The target is a DUF4097 domain-containing protein, possibly a single domain of it.

Target sequence: MADVKQVGALLLVTGIGLGIWTWGDKQSDDTHEVSERISTLRLDSPDSDVTVQVGDGSETTVQEKRKYWLLKRDTGFSVDGDTLKLDGDCGWHCRADYVVTVPRGTKVTGDNGSGDLSISGTGAIDLKSRSGEVEVSDVAGDVKLDLTSGDVQVDRLTGRLEVQSTSGDIEASGLKGGPVTVRTTSGDLNVDLAEPNDVTADVTSGDVEVSAPSGAYRIETETRSGEVDNELGDTSTADHTIRATTVSGDVELTARGS

Starting nanobody, numbered sequentially along the chain: EVQLVESGGGLVQPGGSLRLSCAASGFFFGARFMSWVRQAPGKGLEWIGRILDSGSTEYNPSLESLVTISRDNSKNTLYLQMNSLRAEDTATYYCARRVFVRGYGVKKATYWGQGTTVTVSS

Backbone model:
């Protein structure tokens, strides 16, 4: 009977009678060095705020900011081969947020329930999120984001962009190196190409704006109850197609000089 | 609760310099894109620039030679250094988070502070 019940009873008696709940809120901010060489960061539903950044070398670190009640618990991450997994499970009444520093070119995959995601400097991204803000910048590689809700900002991407959401605004700028597909049911879409490429930007309720360098494009636009303003022209033999559609909202295509 | 509190505004002569500060709380400041925005009297909101979580900056081209955005993550503080100020730089200056722009105008900002007023006059 040296077991959780006896220890638990002692803690309850001393804690409840002496204001244990005022002691209960603990926090720690720990940085862990990962000895394994990491090529993939996988979010395994951590339900956390996660920041991913790149470092100068091959080293990987995990900064874990935990809030917990009573007892410090396990870390919410593990390593499997060259994959760093974040599951955010740091124990009973524990919530953790993360700052992960990875080597350049590290891929980011997996899913997060809720919480904000900020990812910069990595390789390819393939993420799902139920809710929260997603900020992505300075990525060399393909980016695929599936959200239910929340706003998305993408800045300076070299690669294919694919964003699918039910609700939220999507702003993507500095795009080059691959085609762009952005879709949502409700929200505004803003796509700013750094170089000519294919765009598919579709929403049901909201405005669609596409800005591209001056040049020849095949244009496909549609709105049921709104206006279309197209400064790009429409060249049926062009190499690149810009498709921008909505049902309830405006479509605006703009040419960026030089 | 997200809070952004600007300070450092005041009266400055043309050609002068001023540094604005923004104290942030209620979120993980180091993980967020942060922006400065201004509004001259009777005008719309103008985006000044942003600083990414990486520390990289992006500026409105019309202001790029006049401003520098920086951050100190250990103090949860965003800065705007302004130099060679002109009368047209008279405005209320806001720090902001989750700013969506169209051109160099502000389309949407989810979090922003109360602002600090800068007056440039001789």
């Amino acid at each position: 009977m040296a077991d959780v019940k006896q220890v638990g009873a002692l803690l309850l008696v001393t804690g409840i009678g002496l204001g244990i709940w005022t002691w209960g809120d603990k926090q720690s901010d720990d940085t862990h060095e990962v000895s394994e060489r990491i090529s993939t960061l996988r979010l395994d539903s951590p339900d956390s705020d996660v920041t991913v950044q790149v470092g100068d070398g091959s080293e990987t670190t995990v900064q874990e900011k935990r809030k917990y009640w009573l007892l410090k618990r396990d870390t919410g991450f593990s390593v499997d081969g060259d994959t760093l997994k974040l599951d955010g499970d740091c124990g009973w009444h524990c919530r953790a947020d993360y700052v992960v520093t990875v080597p350049r070119g590290t891929k980011v995959t997996g899913d997060n329930g809720s919480g904000d995601l900020s990812i910069s400097g990595t390789g390819a991204i393939d993420l799902k999120s139920r809710s929260g803000e997603v900020e992505v910048s300075d990525v060399a590689g393909d980016v695929k984001l599936d959200l239910t809700s929340g706003d998305v900002q993408v800045d300076r991407l070299t690669g294919r962009l694919e964003v699918q959401s039910t609700s939220g605004d999507i702003e993507a700028s500095g795009l080059k190196g691959g085609p762009v597909t952005v879709r949502t049911t409700s929200g505004d879409l803003n796509v700013d190409l750094a170089e000519p490429n294919d765009v598919t930007a579709d929403v049901t309720s909201g405005d669609v704006e596409v800005s591209a360098p001056s040049g020849a494009y095949r244009i496909e636009t549609e709105t049921r109850s709104g206006e279309v303003d197209n400064e790009l022209g429409d060249t049926s033999t062009a190499d690149h197609t810009i498709r921008a559609t909505t049902v309830s909202g405006d479509v605006e295509l703009t040419a960026r000089g030089s | 609760e997200v809070q952004l509190v600007e300070s450092g505004g005041g009266l400055v002569q043309p050609g002068g310099s001023l540094r604005l500060s923004c104290a942030a709380s209620g979120f993980f400041f180091g993980a967020r894109f942060m922006s400065w925005v201004r509004q001259a009297p009777g005008k719309g909101l103008e985006w000044i620039g942003r600083i990414l979580d990486s520390g990289s900056t992006e500026y409105n081209p019309s202001l790029e030679s006049l401003v520098t955005i920086s951050r100190d993550n250990s103090k949860n503080t965003l800065y705007l250094q302004m130099n060679s100020l002109r009368a047209e730089d008279t405005a209320t200056y806001y720090c902001a988070r989750r700013v969506f722009v169209r051109g160099y105008g502000v389309k949407k900002a989810t979090y922003w502070g109360q602002g600090t007023t800068v007056t440039v006059s001789s």

All structures and binding effects here are computed predictions that only experiments could confirm.

## Design 1: Phe33 to Ser

Phe33, in the nanobody's CDR1 loop, rested against the target's Glu135 and Ser137. Changing it to Ser was disfavored by the calculation, so the starting design remained the parent, the best design so far and the base for the next substitution. No reliable binding pose emerged, perhaps because serine is too small to cover the strand surface beneath the ring.

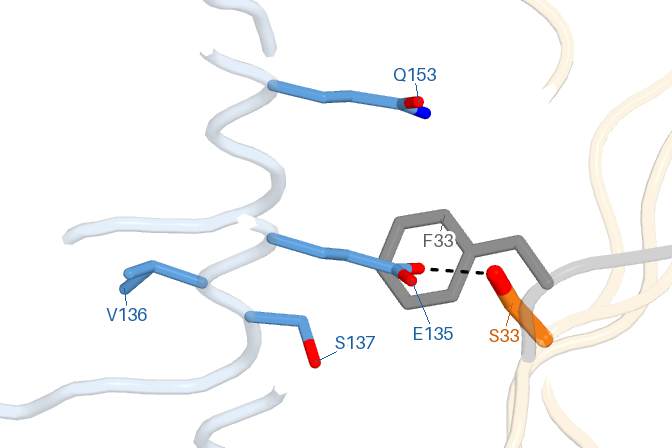
Phe33 to Ser, with the old side chain in gray, the new one in orange, and target residues Glu135, Val136, Ser137 and Gln153 in blue. The close-ups each come from a single predicted structure, whose polar contacts are dashed; a bond that most other predictions lack is treated as absent in the text.

## Design 2: Arg32 to Lys

Next door in CDR1, Arg32 only grazed the target's Ser118 and Glu135. The calculation favored Lys here, and this design became the parent. Lys32 formed a hydrogen bond to Ser118, while the binder's Phe100 gained contact with target Asp169. Since the charge was unchanged, lysine's more compact tip may simply have fitted better.

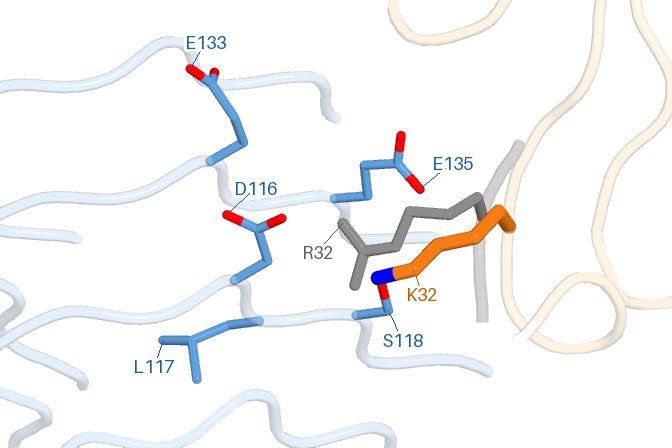
Arg32 to Lys, with target Asp116, Ser118, Glu133 and Glu135.

## Design 3: Arg98 to Tyr and Phe100 to Arg

Both substitutions fell in CDR3. Arg98 formed salt bridges with the target's Asp116 and Glu133, and Phe100 lay across its Asp151, Val152, Gln153, Asp169 and Glu171.

The pair was strongly disfavored and was dropped, with no dependable model of the complex. Lost charge pairing, lost ring packing or both could have been responsible.

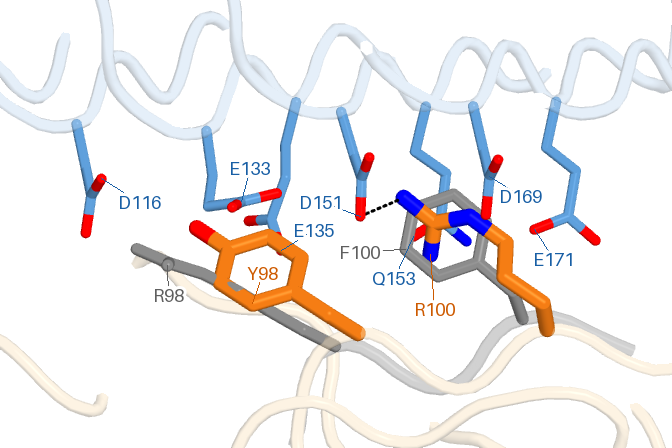
Arg98 to Tyr and Phe100 to Arg, with target Asp116, Glu133, Gln153, Asp169 and Glu171.

## Design 4: Arg50 to His

In CDR2, Arg50 made a salt bridge with target Glu171. His in its place was heavily disfavored by the calculation, and Arg stayed. The nanobody could not be placed with confidence. Histidine is shorter and mostly uncharged at neutral pH, so it probably could not sustain the bridge.

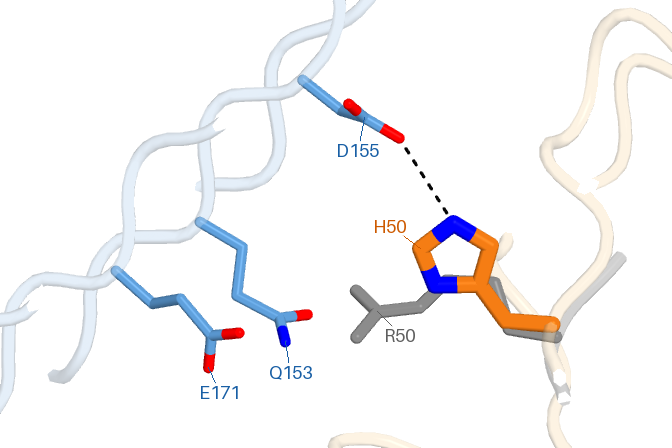
Arg50 to His, near target Gln153, Asp155 and Glu171.

## Design 5: Gly103 to Arg

Gly103 of CDR3 made only glancing contact with target Glu209. The calculation was indifferent to Arg, and the parent kept Gly. The new side chain did reach target Glu252 to form a salt bridge, but that attraction may only have repaid the cost of immobilizing and partly dehydrating a long, charged residue.

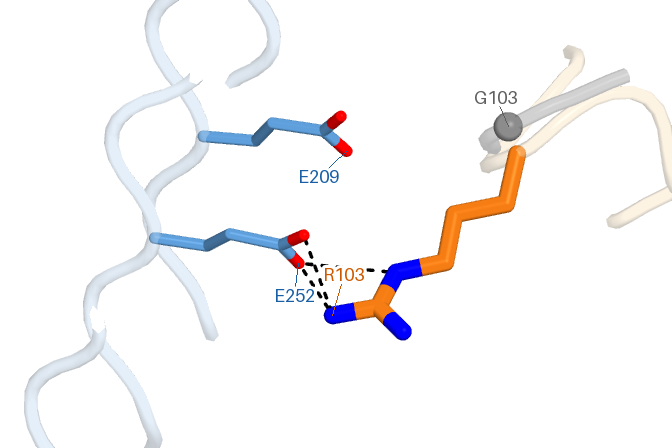
Gly103 to Arg, with target Glu209 and Glu252.

## Design 6: Arg98 to Lys and Phe100 to Ile

These CDR3 substitutions preserved the positive charge that faced target Asp116 and Glu133, and the hydrophobic character that lay over the target strands around Gln153 and Glu171.

The calculation strongly disfavored the design, leaving the parent in place. There was no trustworthy pose to inspect. Branched isoleucine may be a poor stand-in for a flat ring, although its effect could not be separated from that of the lysine.

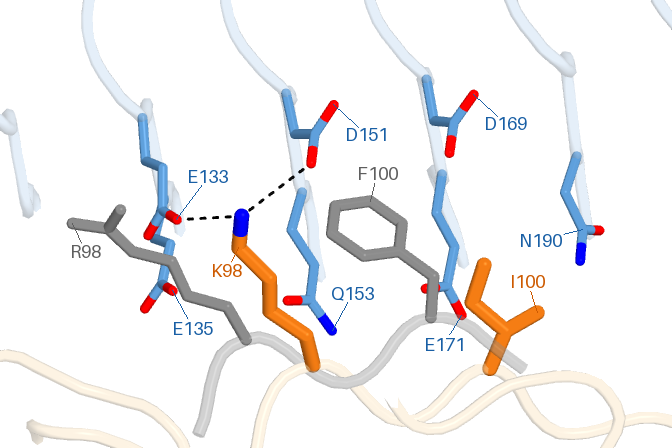
Arg98 to Lys and Phe100 to Ile, with target Glu133, Asp151, Gln153, Asp169 and Glu171.

## Design 7: Leu52 to Tyr and Lys107 to Asp

Leu52 in CDR2 brushed the target's Ser137, Asp138, Asp155 and Arg156. Lys107 in CDR3 formed salt bridges with target Asp169 and Asp188.

Together the substitutions were disfavored, and neither was kept. The binding geometry was uncertain. An aspartate facing other aspartates would be expected to repel them, and tyrosine may have been too bulky for its site, but neither was tested alone.

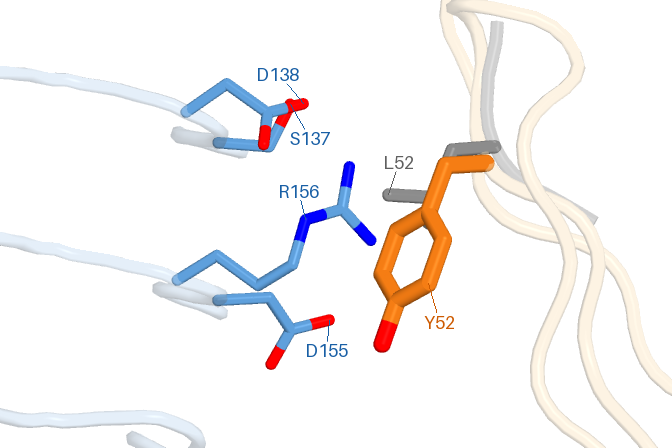
Leu52 to Tyr, with target Ser137, Asp138, Asp155 and Arg156.

## Design 8: Arg98 to Lys and Arg102 to Asn

Within CDR3, Arg98 paired with target Asp116 and Glu133, while Arg102 leaned on target Asp207 and formed salt bridges with it and Glu209.

This combination was sharply disfavored by the calculation, and the parent stood. With no credible pose, the cause remained open. Asparagine may have been too short to reach the acidic patch, or lysine may have sat poorly at position 98.

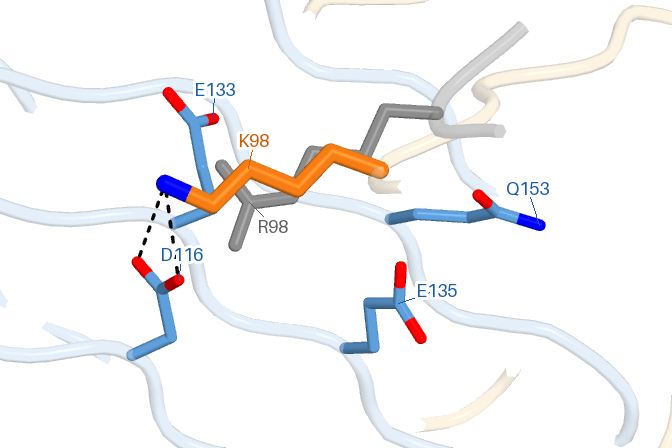
Arg98 to Lys, with target Asp116, Glu133, Glu135 and Gln153.

## Design 9: Leu52 to Val

Leu52, loosely touching the target around Ser137 and Asp155, was now shortened to Val. The calculation favored the substitution, and it was carried forward. Val52 settled against target Asp155, and the binder's Phe33 gained packing against target Gln153. A smaller side chain plausibly let this part of the nanobody sit closer to the strands.

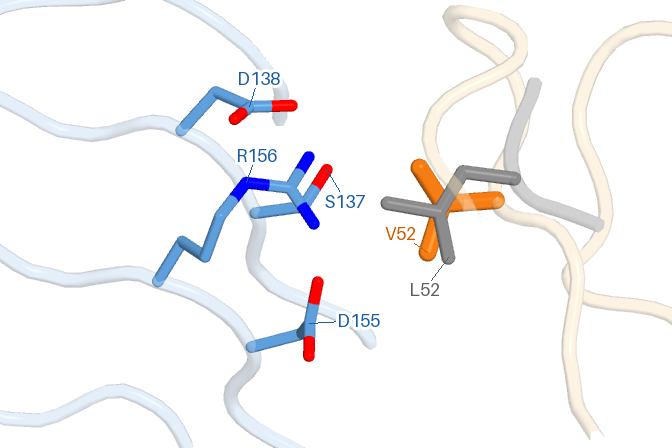
Leu52 to Val, with target Ser137, Asp138, Asp155 and Arg156.

## Design 10: Glu58 to Asn and Arg102 to Met

Glu58 in CDR2 hydrogen-bonded to target Ser173, but held its negative charge near target Asp155 and Asp192. In this parent, CDR3's Arg102 lay against target Asp207 in a salt bridge.

Favored by the calculation, the pair gave a new parent. Asn58 hydrogen-bonded to Asp155, and Met102 stretched over target Asp188, Asn190, Asp207 and Glu209. The gain could have come from relieved repulsion, broader packing or both. Either way, a positive charge at position 102 was dispensable in this setting.

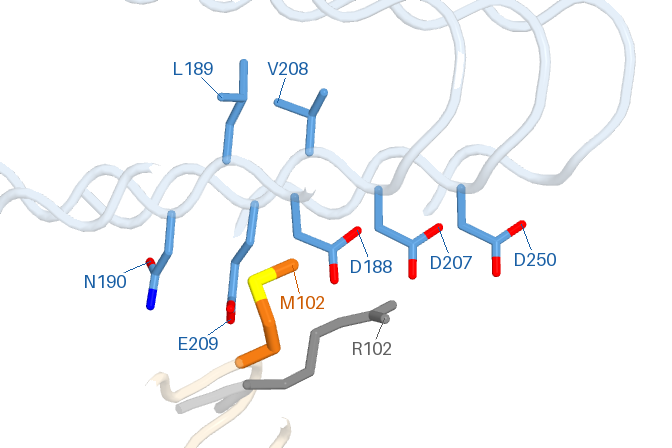
Arg102 to Met, with target Asp188, Asn190, Asp207 and Glu209.

## Design 11: Phe100 to Arg

The binder's Phe100 now covered target Asp169, Ile170, Glu171 and Asp188. Replacing it with Arg, this time alone, was strongly disfavored, so Phe was retained.

No convincing complex was predicted, even though a positive charge might seem to suit such acidic neighbors. The ring's packing apparently mattered more, which could also help explain designs 3 and 6.

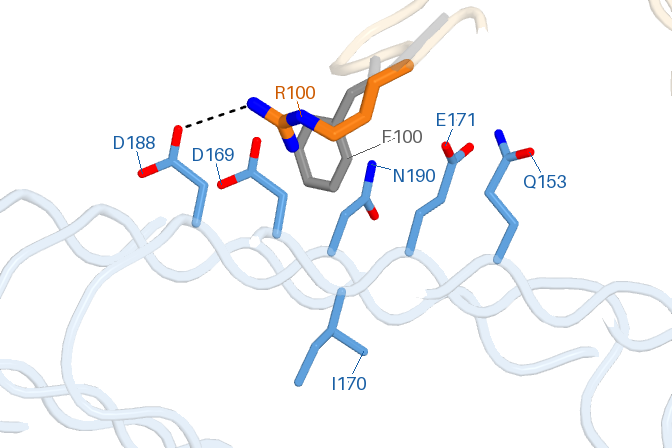
Phe100 to Arg, with target Asp169, Ile170, Glu171 and Asp188.

## Design 12: Arg98 to Leu

In the current parent, Arg98 bridged to target Asp116 and rested on target Glu133. Leu was neither favored nor disfavored, and Arg remained. Leucine kept the packing on Glu133 without the salt bridge, suggesting that the charge contributed little here. That casts suspicion on the partner substitutions in designs 3, 6 and 8, though it does not clear Tyr or Lys at position 98.

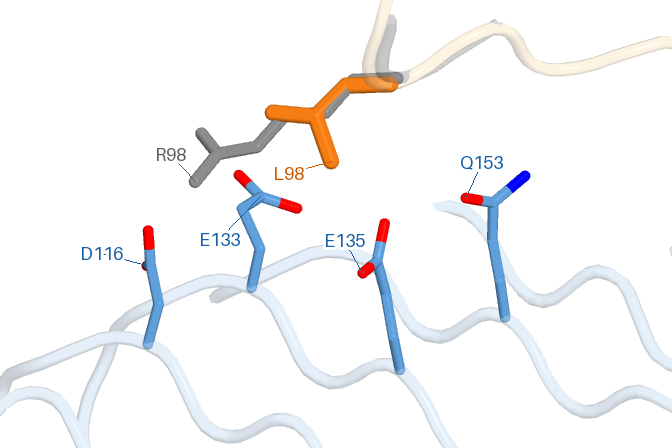
Arg98 to Leu, with target Asp116, Glu133, Glu135 and Gln153.

## Design 13: Ser54 to Arg

Ser54 in CDR2 made a hydrogen bond to Asp138 in a target loop. With Arg there, the design came out level with the parent and was not adopted. Arg54 lay against target Ser120 but approached the target's own Arg104, so the added packing may have been offset by repulsion and the lost hydrogen bond.

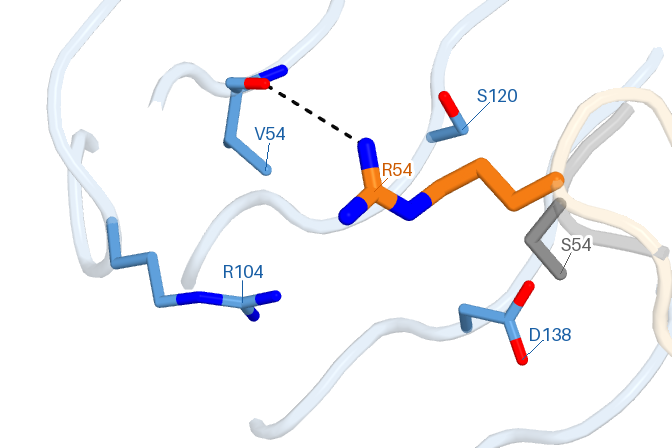
Ser54 to Arg, with target Val54, Arg104, Ser120 and Asp138.

## Design 14: Asn58 to Lys

The binder's Asn58 was hydrogen-bonded to target Asp155. The calculation showed no real preference between Lys and Asn, so the parent was unchanged. Lys58 traded the hydrogen bond for a salt bridge with target Asp192. Neutral and positive polar residues seemed to serve about equally well beside these aspartates.

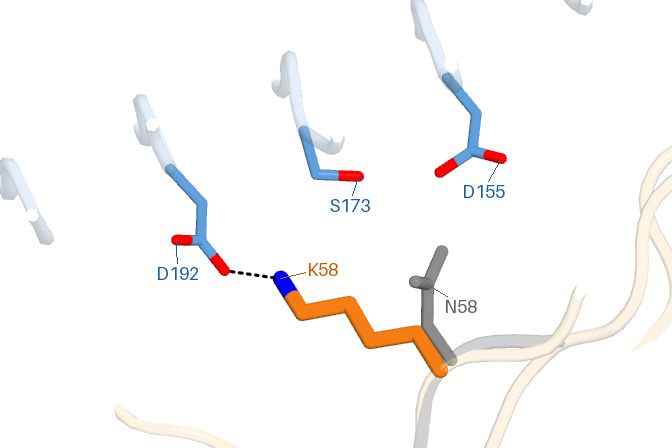
Asn58 to Lys, with target Asp155, Ser173 and Asp192.

## Design 15: Asp53 to Pro

Asp53 of CDR2 hydrogen-bonded to target Ser120 and Ser137 while sitting close to the like-charged target Asp138. Pro was favored by the calculation and was kept.

Proline only skimmed the serines, while the binder's Phe33 picked up contact with target Val136. Removing the repulsion, and perhaps stiffening the loop, may have outweighed the lost hydrogen bonds.

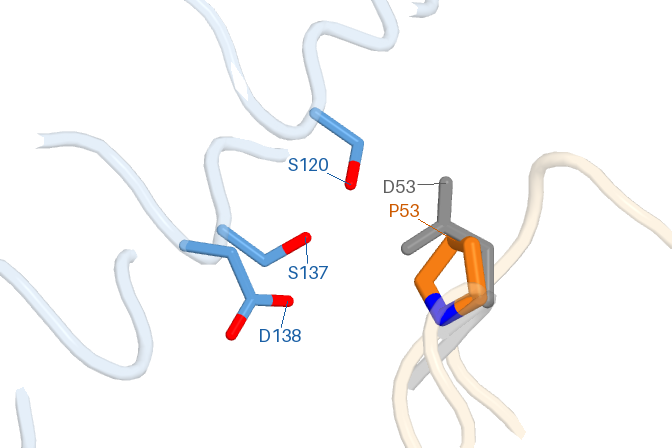
Asp53 to Pro, with target Ser120, Ser137 and Asp138.

## The final design

Design 15 was the best overall, strongly favored over the start by the calculation and with a confidently predicted interface. It carried Arg32 to Lys, Leu52 to Val, Asp53 to Pro, Glu58 to Asn and Arg102 to Met.

Final sequence: EVQLVESGGGLVQPGGSLRLSCAASGFFFGAKFMSWVRQAPGKGLEWIGRIVPSGSTNYNPSLESLVTISRDNSKNTLYLQMNSLRAEDTATYYCARRVFVMGYGVKKATYWGQGTTVTVSS

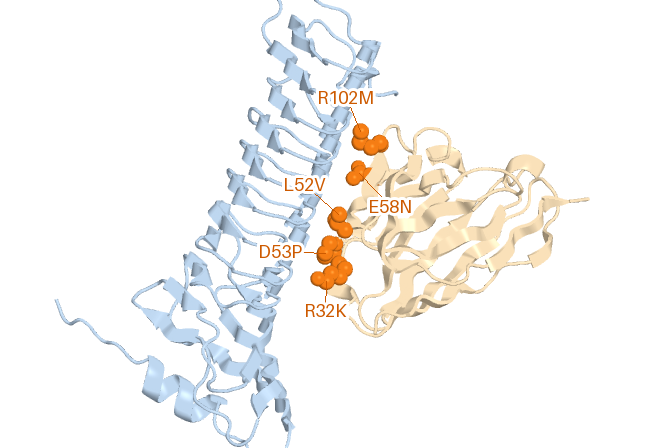
The final complex, with the target in pale blue, the binder in pale orange and the side chains that differ from the start as orange spheres.

## What this target wants from a binder

Although the site is a strongly acidic set of strands, the predictions favor aromatic packing at key positions. The binder's Phe33 covered target Glu135 through Ser137, Gln153 and Asp155, and its Phe100 covered target Asp169 through Glu171 and Asp188. Compact Val52 and long, flexible Met102 extended that packing, while the CDR3 backbone at Val99, Val101 and Gly103 hydrogen-bonded to target Gln153, Glu171, Asn190 and Glu209.

Positive charge is favored selectively. The binder's Arg50, which ended up bridging target Asp155 and Glu171, looks important to keep. Lys32 suited target Ser118, and Lys108 paired with target Asp151 and Asp169, though it was never varied. Extra positive charge at binder positions 54, 58 or 103 brought no predicted gain, and position 98 accepted Leu as well as Arg.

The predictions argue against replacing the ring at 33 with a small polar residue, giving up the ring at 100, or swapping Arg50 for His. They also lean against acidic binder residues beside the target's aspartates, most directly at position 53 and, on the weaker evidence of paired substitutions, at 58 and 107.